# Reading an antibody interface on a DUF3240 domain protein

The target is a DUF3240 domain-containing protein from Pseudomonadota; the sequence below may be only one domain of it. The binder is an antibody Fv, a heavy-chain variable domain paired with a light-chain one. Every structure and every outcome here is computed, not measured, so whether any of these designs binds in reality is unknown.

Target sequence: MADFCLTLICPPTVEEKLLDVLLANAGSEVFTSTPTHSHGSGQQRLSATEQVMGRSRAMQVSVLLTTEELEQLRALLQRDFAGTGVRYWATPLALDGEFA

Starting design, heavy chain then light chain: VH: EVQLVESGGVLVKPGGSLKLSCAASGFTSSNYLDSWVRQTPEKRLEWVATIFEQLGRTYYTDDVKGRFTVSRDNARNNLFLQMSHLRSEDTGIYYCSRFVLRTKLFFWGRGTTLTVSS VL: DIQMTQSPTSLSVSVGETVTITCRISENVYNALAWYQQKEGKSPQLLVYAASNLADGVPSRFSGSGSGTQYSLKINSLQSEDFGNYYCQHYGLRPWTFGGGTKVEIK

Structure prediction before any mutation:
């Protein structure tokens, strides 16, 4: 049973690496991946086209984790994804399940 | 019982084409990665191709890119490897492997033998 | 590319001995490491996943350990059915990679 939903917003340039790491290291049964746009990002992370438009392309990834898995994954991401522009937040879950 | 059964391995001439199949049964989870792994005559194991259908993603080892295509038929729970421009170094035993995300377990089939003979 | 070094390449041992096989990896794979046994003519059989968890039905004489870039498989009191080939494999980053294998033979 998962304790948190970790949501990450990542630039396209690191999306594949992030997904590889999540697949191997998260114990969750559920990943979702949704194209999105990030608003309010710092100008140094934006392409020239994105700087004109004031937004950047991003991928939102959500994964369900236990508390221990979240702590381990945060340490990994801090070490290997620092400076990449990945942002995250974790939302506590009241429950989770799958209708089989 | 979970089961993976490969089929389609035969003798093929260099430059030829072949489609391998893997039938999966008995799995209850819907989140998994399916892969083809080959074992060379020298016993070296190599991941060839992986599909994560839920995210629409495929991965290939470099020497098969442009020649091999991995796909699934979800209705029949089948995994496929379409191979073209086969080379003698593609010779080996091809295993179907399933990684189940919830359990972190890898399941394997019995393998099917492909021989590419010049 | 991730480099994996599995050692030793071969072992000649007697029933009842304790065996340790080591896998060194050029990058941290965050405990996403598996060990397999392969008998002649058979597919690889999962022994250990996530560095230290035994797969179902695997005897307790097998154990996995390690973290980061170095991992080990230990076989306590080796039995006659334990002779064969052993492989480590990481799944922490793409590409997923196997070690070169270790042949465990009867002395």
């Amino acid at each position: 049973m998962a304790d948190f939903c970790l949501t990450l917003i990542c630039p396209p340039t690191v999306e594949e690496k992030l997904l590889d790491v999540l697949l191997a290291n998260a114990g969750s049964e559920v990943f979702t991946s949704t194209p999105t746009h990030s608003h309010g990002s710092g100008q140094q992370r934006l392409s020239a086209t994105e700087q004109v438009m004031g937004r950047s392309r991003a991928m939102q990834v959500s994964v369900l984790l236990t508390t221990e898995e979240l702590e381990q994954l945060r340490a990994l991401l801090q070490r290997d994804f620092a400076g990449t522009g990945v942002r995250y937040w974790a939302t506590p879950l009241a429950l989770d399940g799958e209708f089989a | 019982e979970v089961q993976l059964v490969e089929s389609g391995g035969v003798l093929v001439k260099p430059g030829g084409s072949l489609k391998l199949s893997c039938a999966a049964s008995g799995f209850t989870s819907s989140n998994y990665l399916d892969s083809w792994v080959r074992q060379t005559p020298e016993k070296r194991l190599e991941w060839v191709a992986t599909i994560f259908e839920q995210l629409g993603r495929t991965y290939y080892t470099d020497d098969v890119k442009g020649r091999f295509t991995v796909s699934r038929d979800n209705a029949r729970n089948n995994l496929f490897l379409q191979m073209s421009h086969l080379r003698s170094e593609d010779t080996g035993i091809y295993y179907c492997s399933r990684f189940v995300l919830r359990t972190k377990l890898f399941f394997w089939g019995r393998g099917t033998t492909l021989t590419v003979s010049s | 590319d991730i480099q994996m070094t599995q050692s030793p390449t071969s072992l000649s041992v007697s029933v009842g001995e304790t065996v340790t096989i080591t896998c060194r990896i050029s990058e941290n794979v965050y405990n996403a490491l598996a060990w397999y046994q392969q008998k002649e003519g058979k597919s690889p059989q999962l022994l250990v996943y996530a560095a230290s968890n035994l797969a179902d039905g695997v005897p307790s004489r097998f154990s996995g350990s390690g973290s980061g870039t170095q991992y080990s498989l230990k076989i306590n009191s080796l039995q006659s059915e334990d002779f064969g080939n052993y492989y480590c494999q990481h799944y922490g980053l793409r590409p997923w990679t196997f070690g070169g294998g270790t042949k465990v033979e009867i002395k």

Residues are numbered sequentially along each chain, not by an antibody numbering scheme.

The site centres on a target helix running from E16 to N25, with L19, L23 and A24 offering greasy surface and D20 offering negative charge. Beside it lie the strand residues V30, F31 and S33, the loop from A26 to E29, a second helical stretch from L76 to F81, and E98. The site is therefore mixed: hydrophobic patches bordered by several acidic residues.

In the starting design, heavy-chain L33, F52 and L101 cover target L23, while light-chain Y30 and Y91 rest on L76 and A24. Charged and polar side chains work around them. Each design below mutates the working design, meaning the best one so far. Before reading each outcome, try to predict it.

## 1. Heavy-chain R57T + light-chain R94Q

Heavy-chain R57, in CDR-H2, forms a salt bridge with target E15 and packs against L19. Light-chain R94, in CDR-L3, lies against target D20. Both mutations replace a positive side chain with a neutral one.

The pair is predicted to be strongly damaging, and the working design stays as it was. The model gives no reliable placement for either new residue, so their contacts cannot be read. Losing two positive charges beside an acidic surface is a likely reason, though the pair does not show which loss matters more.

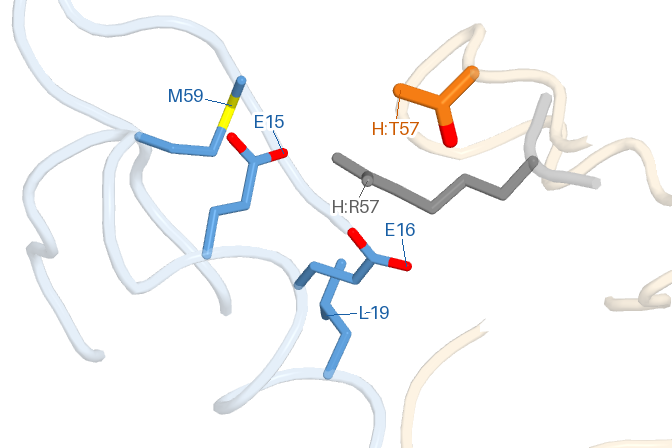
Heavy-chain R57T with target E15, E16, L19 and M59; the old side chain is gray, the new one orange and the target's residues blue. These views use one predicted model apiece and draw its polar contacts as dashes; the text counts only contacts that most of the models share.

## 2. Heavy-chain F52L + heavy-chain L55I + light-chain R94T

Heavy-chain F52 packs on target L23. Its CDR-H2 neighbour L55 makes only slight contact with L19, T32 and S33. Light-chain R94 again lies against D20. The mutations remove an aromatic ring, reshape a small greasy side chain and remove a charge.

This design is far less likely to bind, by the model, and is set aside. No dependable pose emerges for the three new residues. A smaller side chain over L23 and a lost charge near D20 could both contribute, but the mutations cannot be separated.

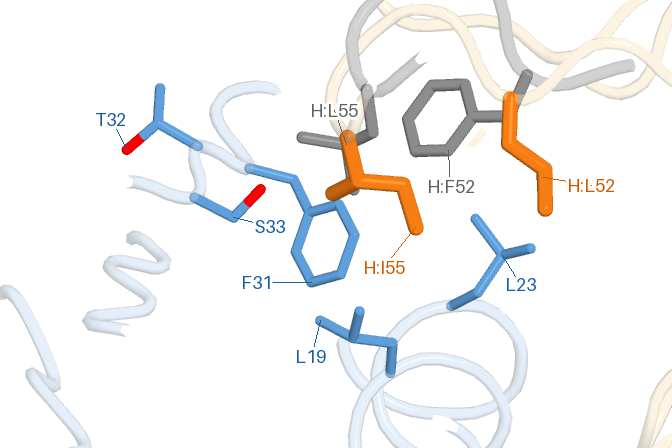
Heavy-chain L55I and F52L with target L19, L23, F31, T32 and S33.

## 3. Heavy-chain Y32F + heavy-chain R102S + light-chain R94H

Heavy-chain Y32, in CDR-H1, has no lasting contact with the target. R102, in CDR-H3, packs on target E29 and forms a salt bridge with it. Light-chain R94 lies against D20.

Predicted affinity is essentially unchanged, so none of the three is carried forward. F32 still makes no steady contact. S102 exchanges the salt bridge for an H-bond to E29, and light-chain H94 reaches D20 through H-bonds from both its side chain and its backbone. These polar contacts plausibly offset the lost charge.

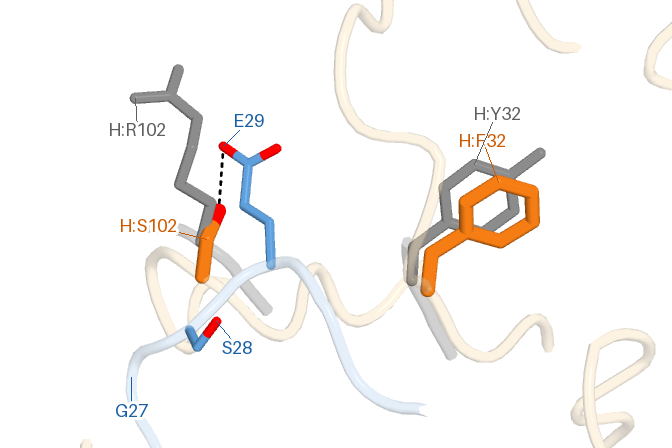
Heavy-chain R102S and Y32F with target G27, S28 and E29.

## 4. Light-chain L93V

Light-chain L93, in CDR-L3, only grazes target K17 and V21. Valine is also hydrophobic, but shorter.

The mutation is predicted to be tolerated, with no real change, and the working design keeps L93. V93 makes only a glancing contact with D20. A small trim to a side chain that contributed little contact would be expected to matter little.

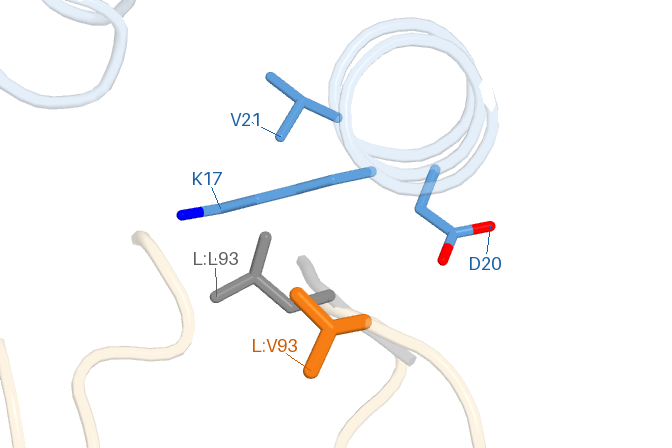
Light-chain L93V with target K17, D20 and V21.

## 5. Heavy-chain F52Y

Heavy-chain F52 packs on target L23. Tyrosine keeps the aromatic ring and adds a hydroxyl group.

Predicted affinity stays about level, and F52 remains in the working design. Y52 packs on L23 just as phenylalanine did. The preserved ring probably explains the tolerance.

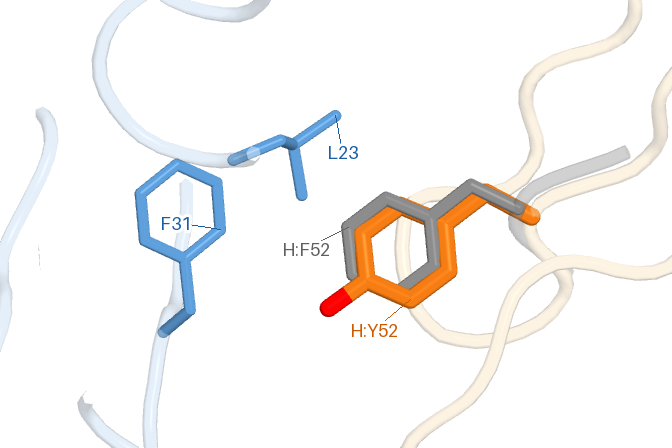
Heavy-chain F52Y with target L23 and F31.

## 6. Heavy-chain R102K

Heavy-chain R102 packs on target E29 and pairs with its charge. Lysine keeps the positive charge on a differently shaped side chain.

The model expects neither gain nor loss in affinity, and R102 stays. K102 now packs on S28 and no longer shows the salt bridge with E29. Elsewhere, the side chain of heavy-chain K104 gains an H-bond to the backbone of L23, which may compensate.

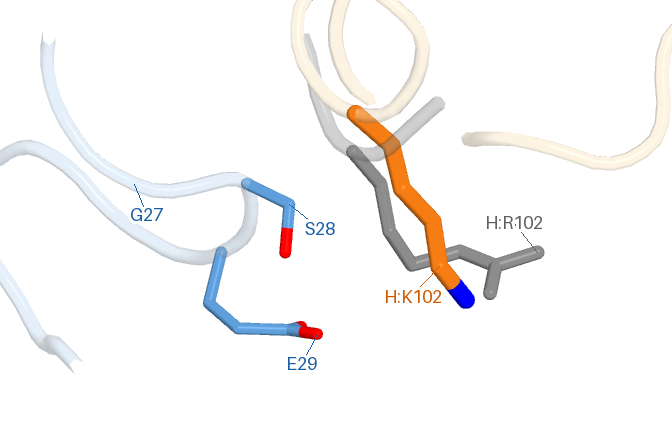
Heavy-chain R102K with target G27, S28 and E29.

## 7. Heavy-chain T58I + heavy-chain R102K + light-chain R94H

Heavy-chain T58, in CDR-H2, has no steady contact with the target. R102 has its salt bridge with E29, and light-chain R94 lies against D20.

This combination is expected to enhance affinity, and all three mutations enter the working design. I58 still lacks a steady contact. K102 keeps the salt bridge with E29, and light-chain H94 makes side-chain and backbone H-bonds to D20. Light-chain N28 also gains an H-bond to D80, while Y30 now packs on K17. The added polar contacts fit the gain, but the design does not show which mutation earns it.

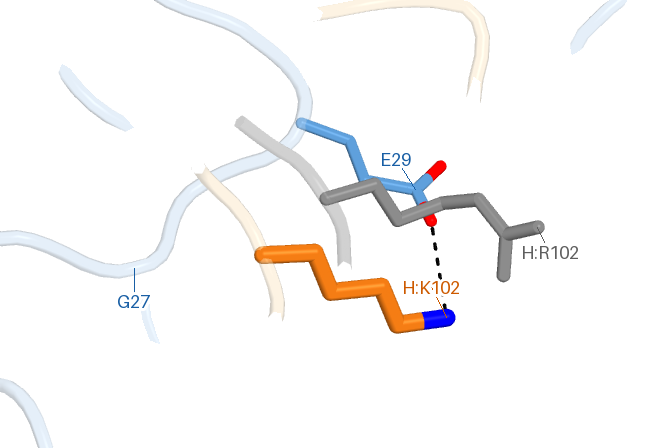
Heavy-chain R102K with target G27 and E29.

## 8. Heavy-chain F99S + heavy-chain K102L

Heavy-chain F99, in CDR-H3, packs on target A24. K102 packs on E29 and forms a salt bridge with it. The first mutation swaps a large aromatic side chain for a small polar one; the second swaps charge for grease.

Predicted affinity is much lower, and both mutations are dropped. Neither new residue has a trustworthy pose. Loss of hydrophobic cover over A24 is one plausible cause, loss of charge near E29 another.

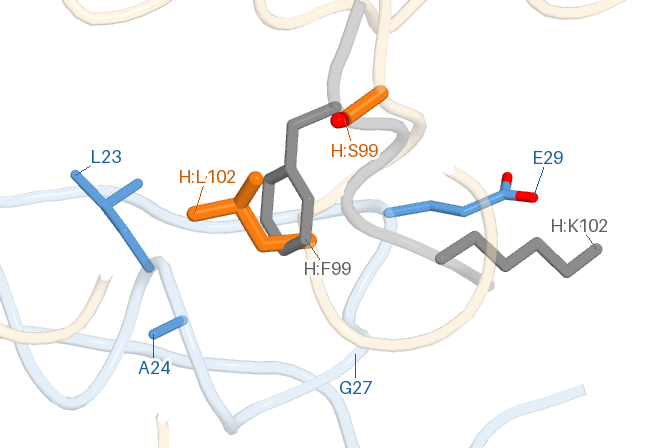
Heavy-chain K102L and F99S, laid onto the earlier design's pose, with target L23, A24, G27 and E29.

## 9. Heavy-chain K102Y + light-chain Y30K + light-chain H94D

Heavy-chain K102 pairs with target E29. Light-chain Y30, in CDR-L1, H-bonds to K17 and packs on K17, V21, L76 and D80. Light-chain H94 H-bonds to D20 through both side chain and backbone.

The trio is predicted to be severely damaging, and the working design is retained. Again, the new contacts cannot be read with confidence. Charge offers a likely reason: K30 would sit near the like-charged K17, and D94 near the like-charged D20. How much each mutation costs remains unresolved.

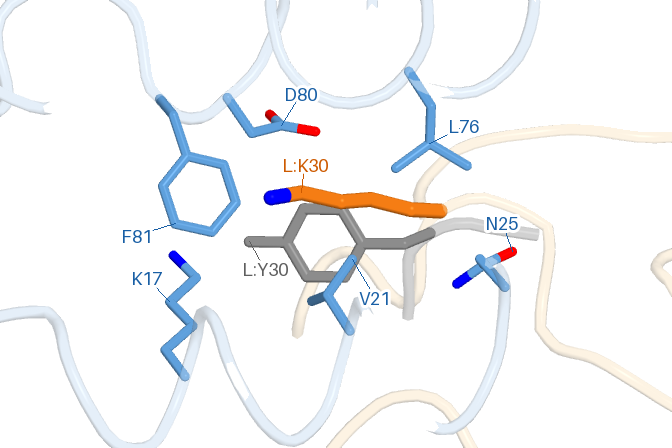
Light-chain Y30K, laid onto the earlier design's pose, with target K17, V21, N25, L76, D80 and F81.

## 10. Light-chain G92R

Light-chain G92, in CDR-L3, lightly touches target D20, V21 and A24. Arginine brings a long, charged side chain to a position that had none.

Predicted affinity decreases sharply, and G92 stays. R92 has no reliable placement. Although D20 is acidic, bulk is the likely problem where the binder already lies close to the target.

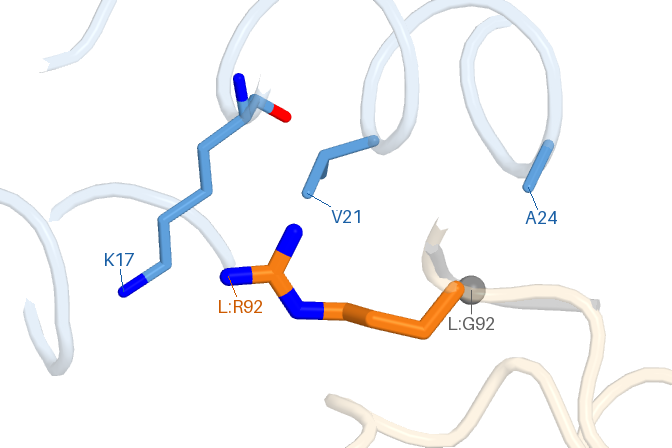
Light-chain G92R, laid onto the earlier design's pose, with target K17, V21 and A24.

## 11. Heavy-chain F52Y

This mutation returns, now in the working design that carries I58, K102 and light-chain H94. F52 still packs on target L23.

Here it is predicted to be advantageous, and Y52 is carried forward. Y52 packs on both L23 and F31. Nearby, L55 now packs on L19 and S33, and the backbone of S30 H-bonds to E29. The wider contact may explain the gain; why the same change was neutral earlier is not settled by the contacts.

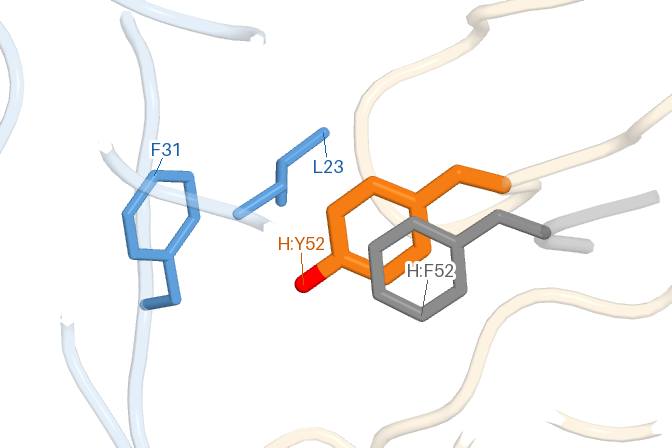
Heavy-chain F52Y with target L23 and F31.

## 12. Heavy-chain Q54P

Heavy-chain Q54, in CDR-H2, barely reaches target F31. Proline is more rigid and lacks the polar side chain.

Binding is predicted to be about equally likely, and Q54 is kept. P54 has no steady contact. The backbone H-bond from S30 to E29 disappears, as do Y52's packing on F31 and L55's on L19, but R57 gains a salt bridge with D20. That new charge pairing may balance the losses.

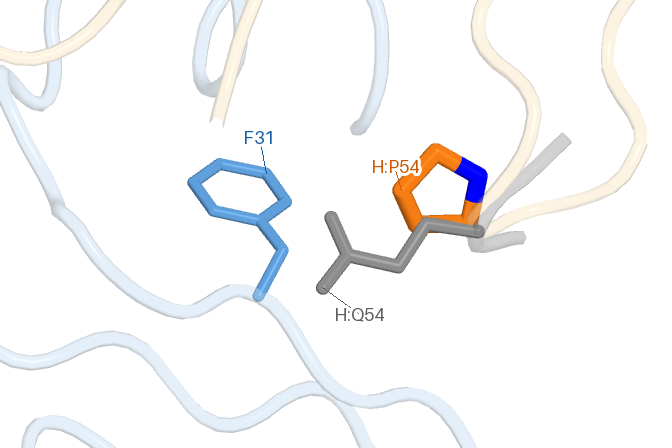
Heavy-chain Q54P with target F31.

## 13. Heavy-chain L55D

Heavy-chain L55 packs on target L19, F31 and S33. Aspartate replaces its greasy side chain with a negative charge.

This single mutation is expected to reduce affinity greatly, and L55 stays. No confident contacts can be assigned to D55. A charged group is a poor match for the hydrophobic L19 and F31, which likely accounts for the loss.

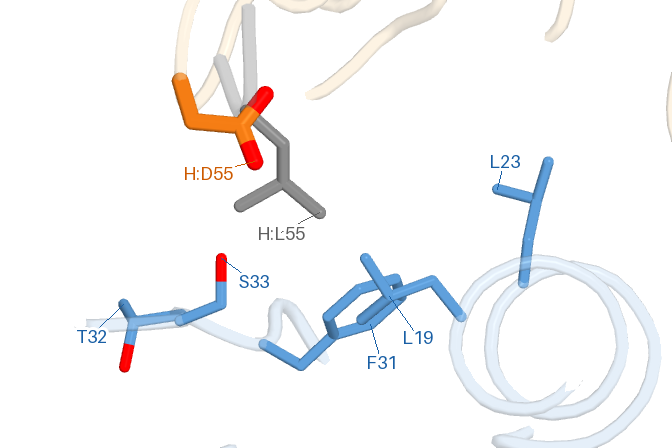
Heavy-chain L55D with target L19, L23, F31, T32 and S33.

## 14. Heavy-chain S30R + light-chain A51I

The backbone of heavy-chain S30, in CDR-H1, H-bonds to target E29. Light-chain A51, in CDR-L2, has no steady target contact.

The pair is more likely to bind, by the model, and both mutations join the working design. R30 forms a salt bridge with E98, while I51 still has no steady contact. R57 gains a salt bridge with D20, the backbone of light-chain Y30 H-bonds to N25, and light-chain N31 packs on L76. Some packing by Y52 and L55 is lost. New charge pairing is a reasonable explanation, but I51's share is unknown.

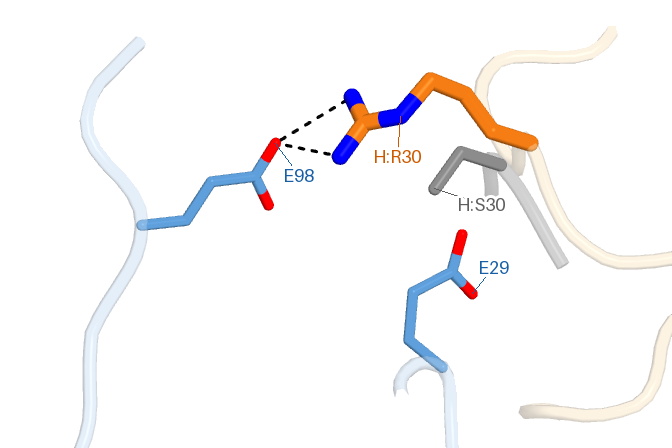
Heavy-chain S30R with target E29 and E98.

## 15. Heavy-chain K102S + light-chain H94R

In this working design, heavy-chain K102 only brushes target G27, S28 and E29. Light-chain H94 packs on D20 and H-bonds to it through side chain and backbone.

Predicted affinity is nearly the same, and neither mutation is adopted. S102 packs on E29 and H-bonds to it, while R94 keeps only the backbone H-bond to D20. The backbone of heavy-chain N31 gains an H-bond to E29, but Y59 loses its H-bond to D20. Polar gains and losses appear to offset each other.

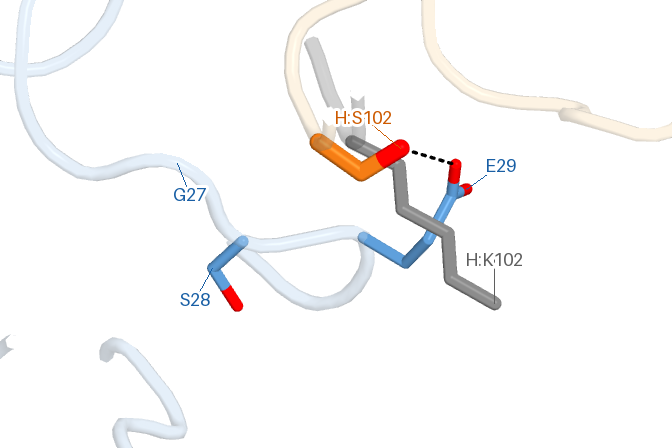
Heavy-chain K102S with target G27, S28 and E29.

## 16. Light-chain N31A + light-chain A32P

Light-chain N31, in CDR-L1, packs on target L76, and its neighbour A32 lightly touches A24. One mutation shortens a side chain; the other introduces a rigid proline.

The pair is predicted to be highly damaging, and both are rejected. A31 has no steady contact, whereas P32 packs on A24. Light-chain Y91 loses its packing on A24, and heavy-chain K104 loses its packing on N25. Proline may disturb the loop's shape, though the pair does not isolate that effect.

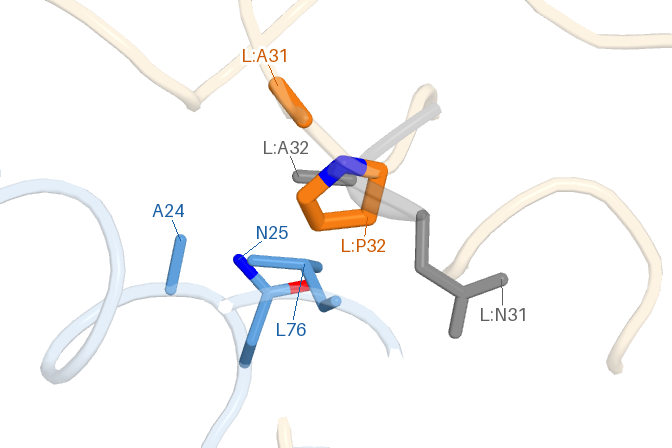
Light-chain A32P and N31A with target A24, N25 and L76.

## The final design

The best design overall is the one formed by heavy-chain S30R + light-chain A51I. Relative to the start, it carries heavy-chain S30R, F52Y, T58I and R102K, with light-chain A51I and R94H. Its predicted affinity is far higher than the starting design's, and its modelled interface is moderately confident.

Final design, heavy chain then light chain: VH: EVQLVESGGVLVKPGGSLKLSCAASGFTSRNYLDSWVRQTPEKRLEWVATIYEQLGRIYYTDDVKGRFTVSRDNARNNLFLQMSHLRSEDTGIYYCSRFVLKTKLFFWGRGTTLTVSS VL: DIQMTQSPTSLSVSVGETVTITCRISENVYNALAWYQQKEGKSPQLLVYAISNLADGVPSRFSGSGSGTQYSLKINSLQSEDFGNYYCQHYGLHPWTFGGGTKVEIK

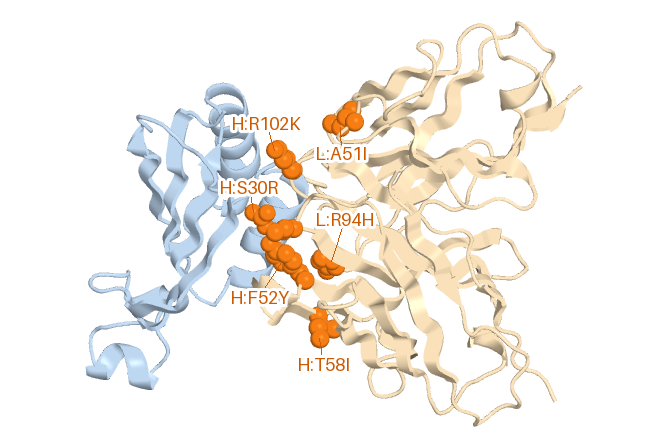
The whole final complex, with the target pale blue, the binder pale orange and the side chains that differ from the start shown as orange spheres.

## What this target wants from a binder

The predictions favor a hydrophobic centre. Heavy-chain L33, Y52 and L101 cover target L23, F99 covers A24, and L55 packs on F31. An aromatic side chain suits position 52, and position 55 should not carry a negative charge. Replacing F99 with serine looks risky, but that evidence comes from a paired change.

Around this centre, the predictions favor positive or polar groups facing the target's acids. Heavy-chain R57 pairs with E16 and D20, and R30 with E98. Light-chain H94 suits D20, although arginine is tolerated there alongside another change; aspartate appears only in a failed combination. Heavy-chain position 102 accepts arginine, lysine or, in combinations, serine, so a charge there is not essential. Leucine and tyrosine appear there only in damaging combinations.

On the light chain, the predictions favor keeping Y30, which reaches K17, N25, L76 and D80, and keeping G92 small. N31 and A32 are best left together, since their separate roles are untested. The gains linked to heavy-chain I58 and light-chain I51 remain uncertain, because neither shows steady target contact and neither was tested alone.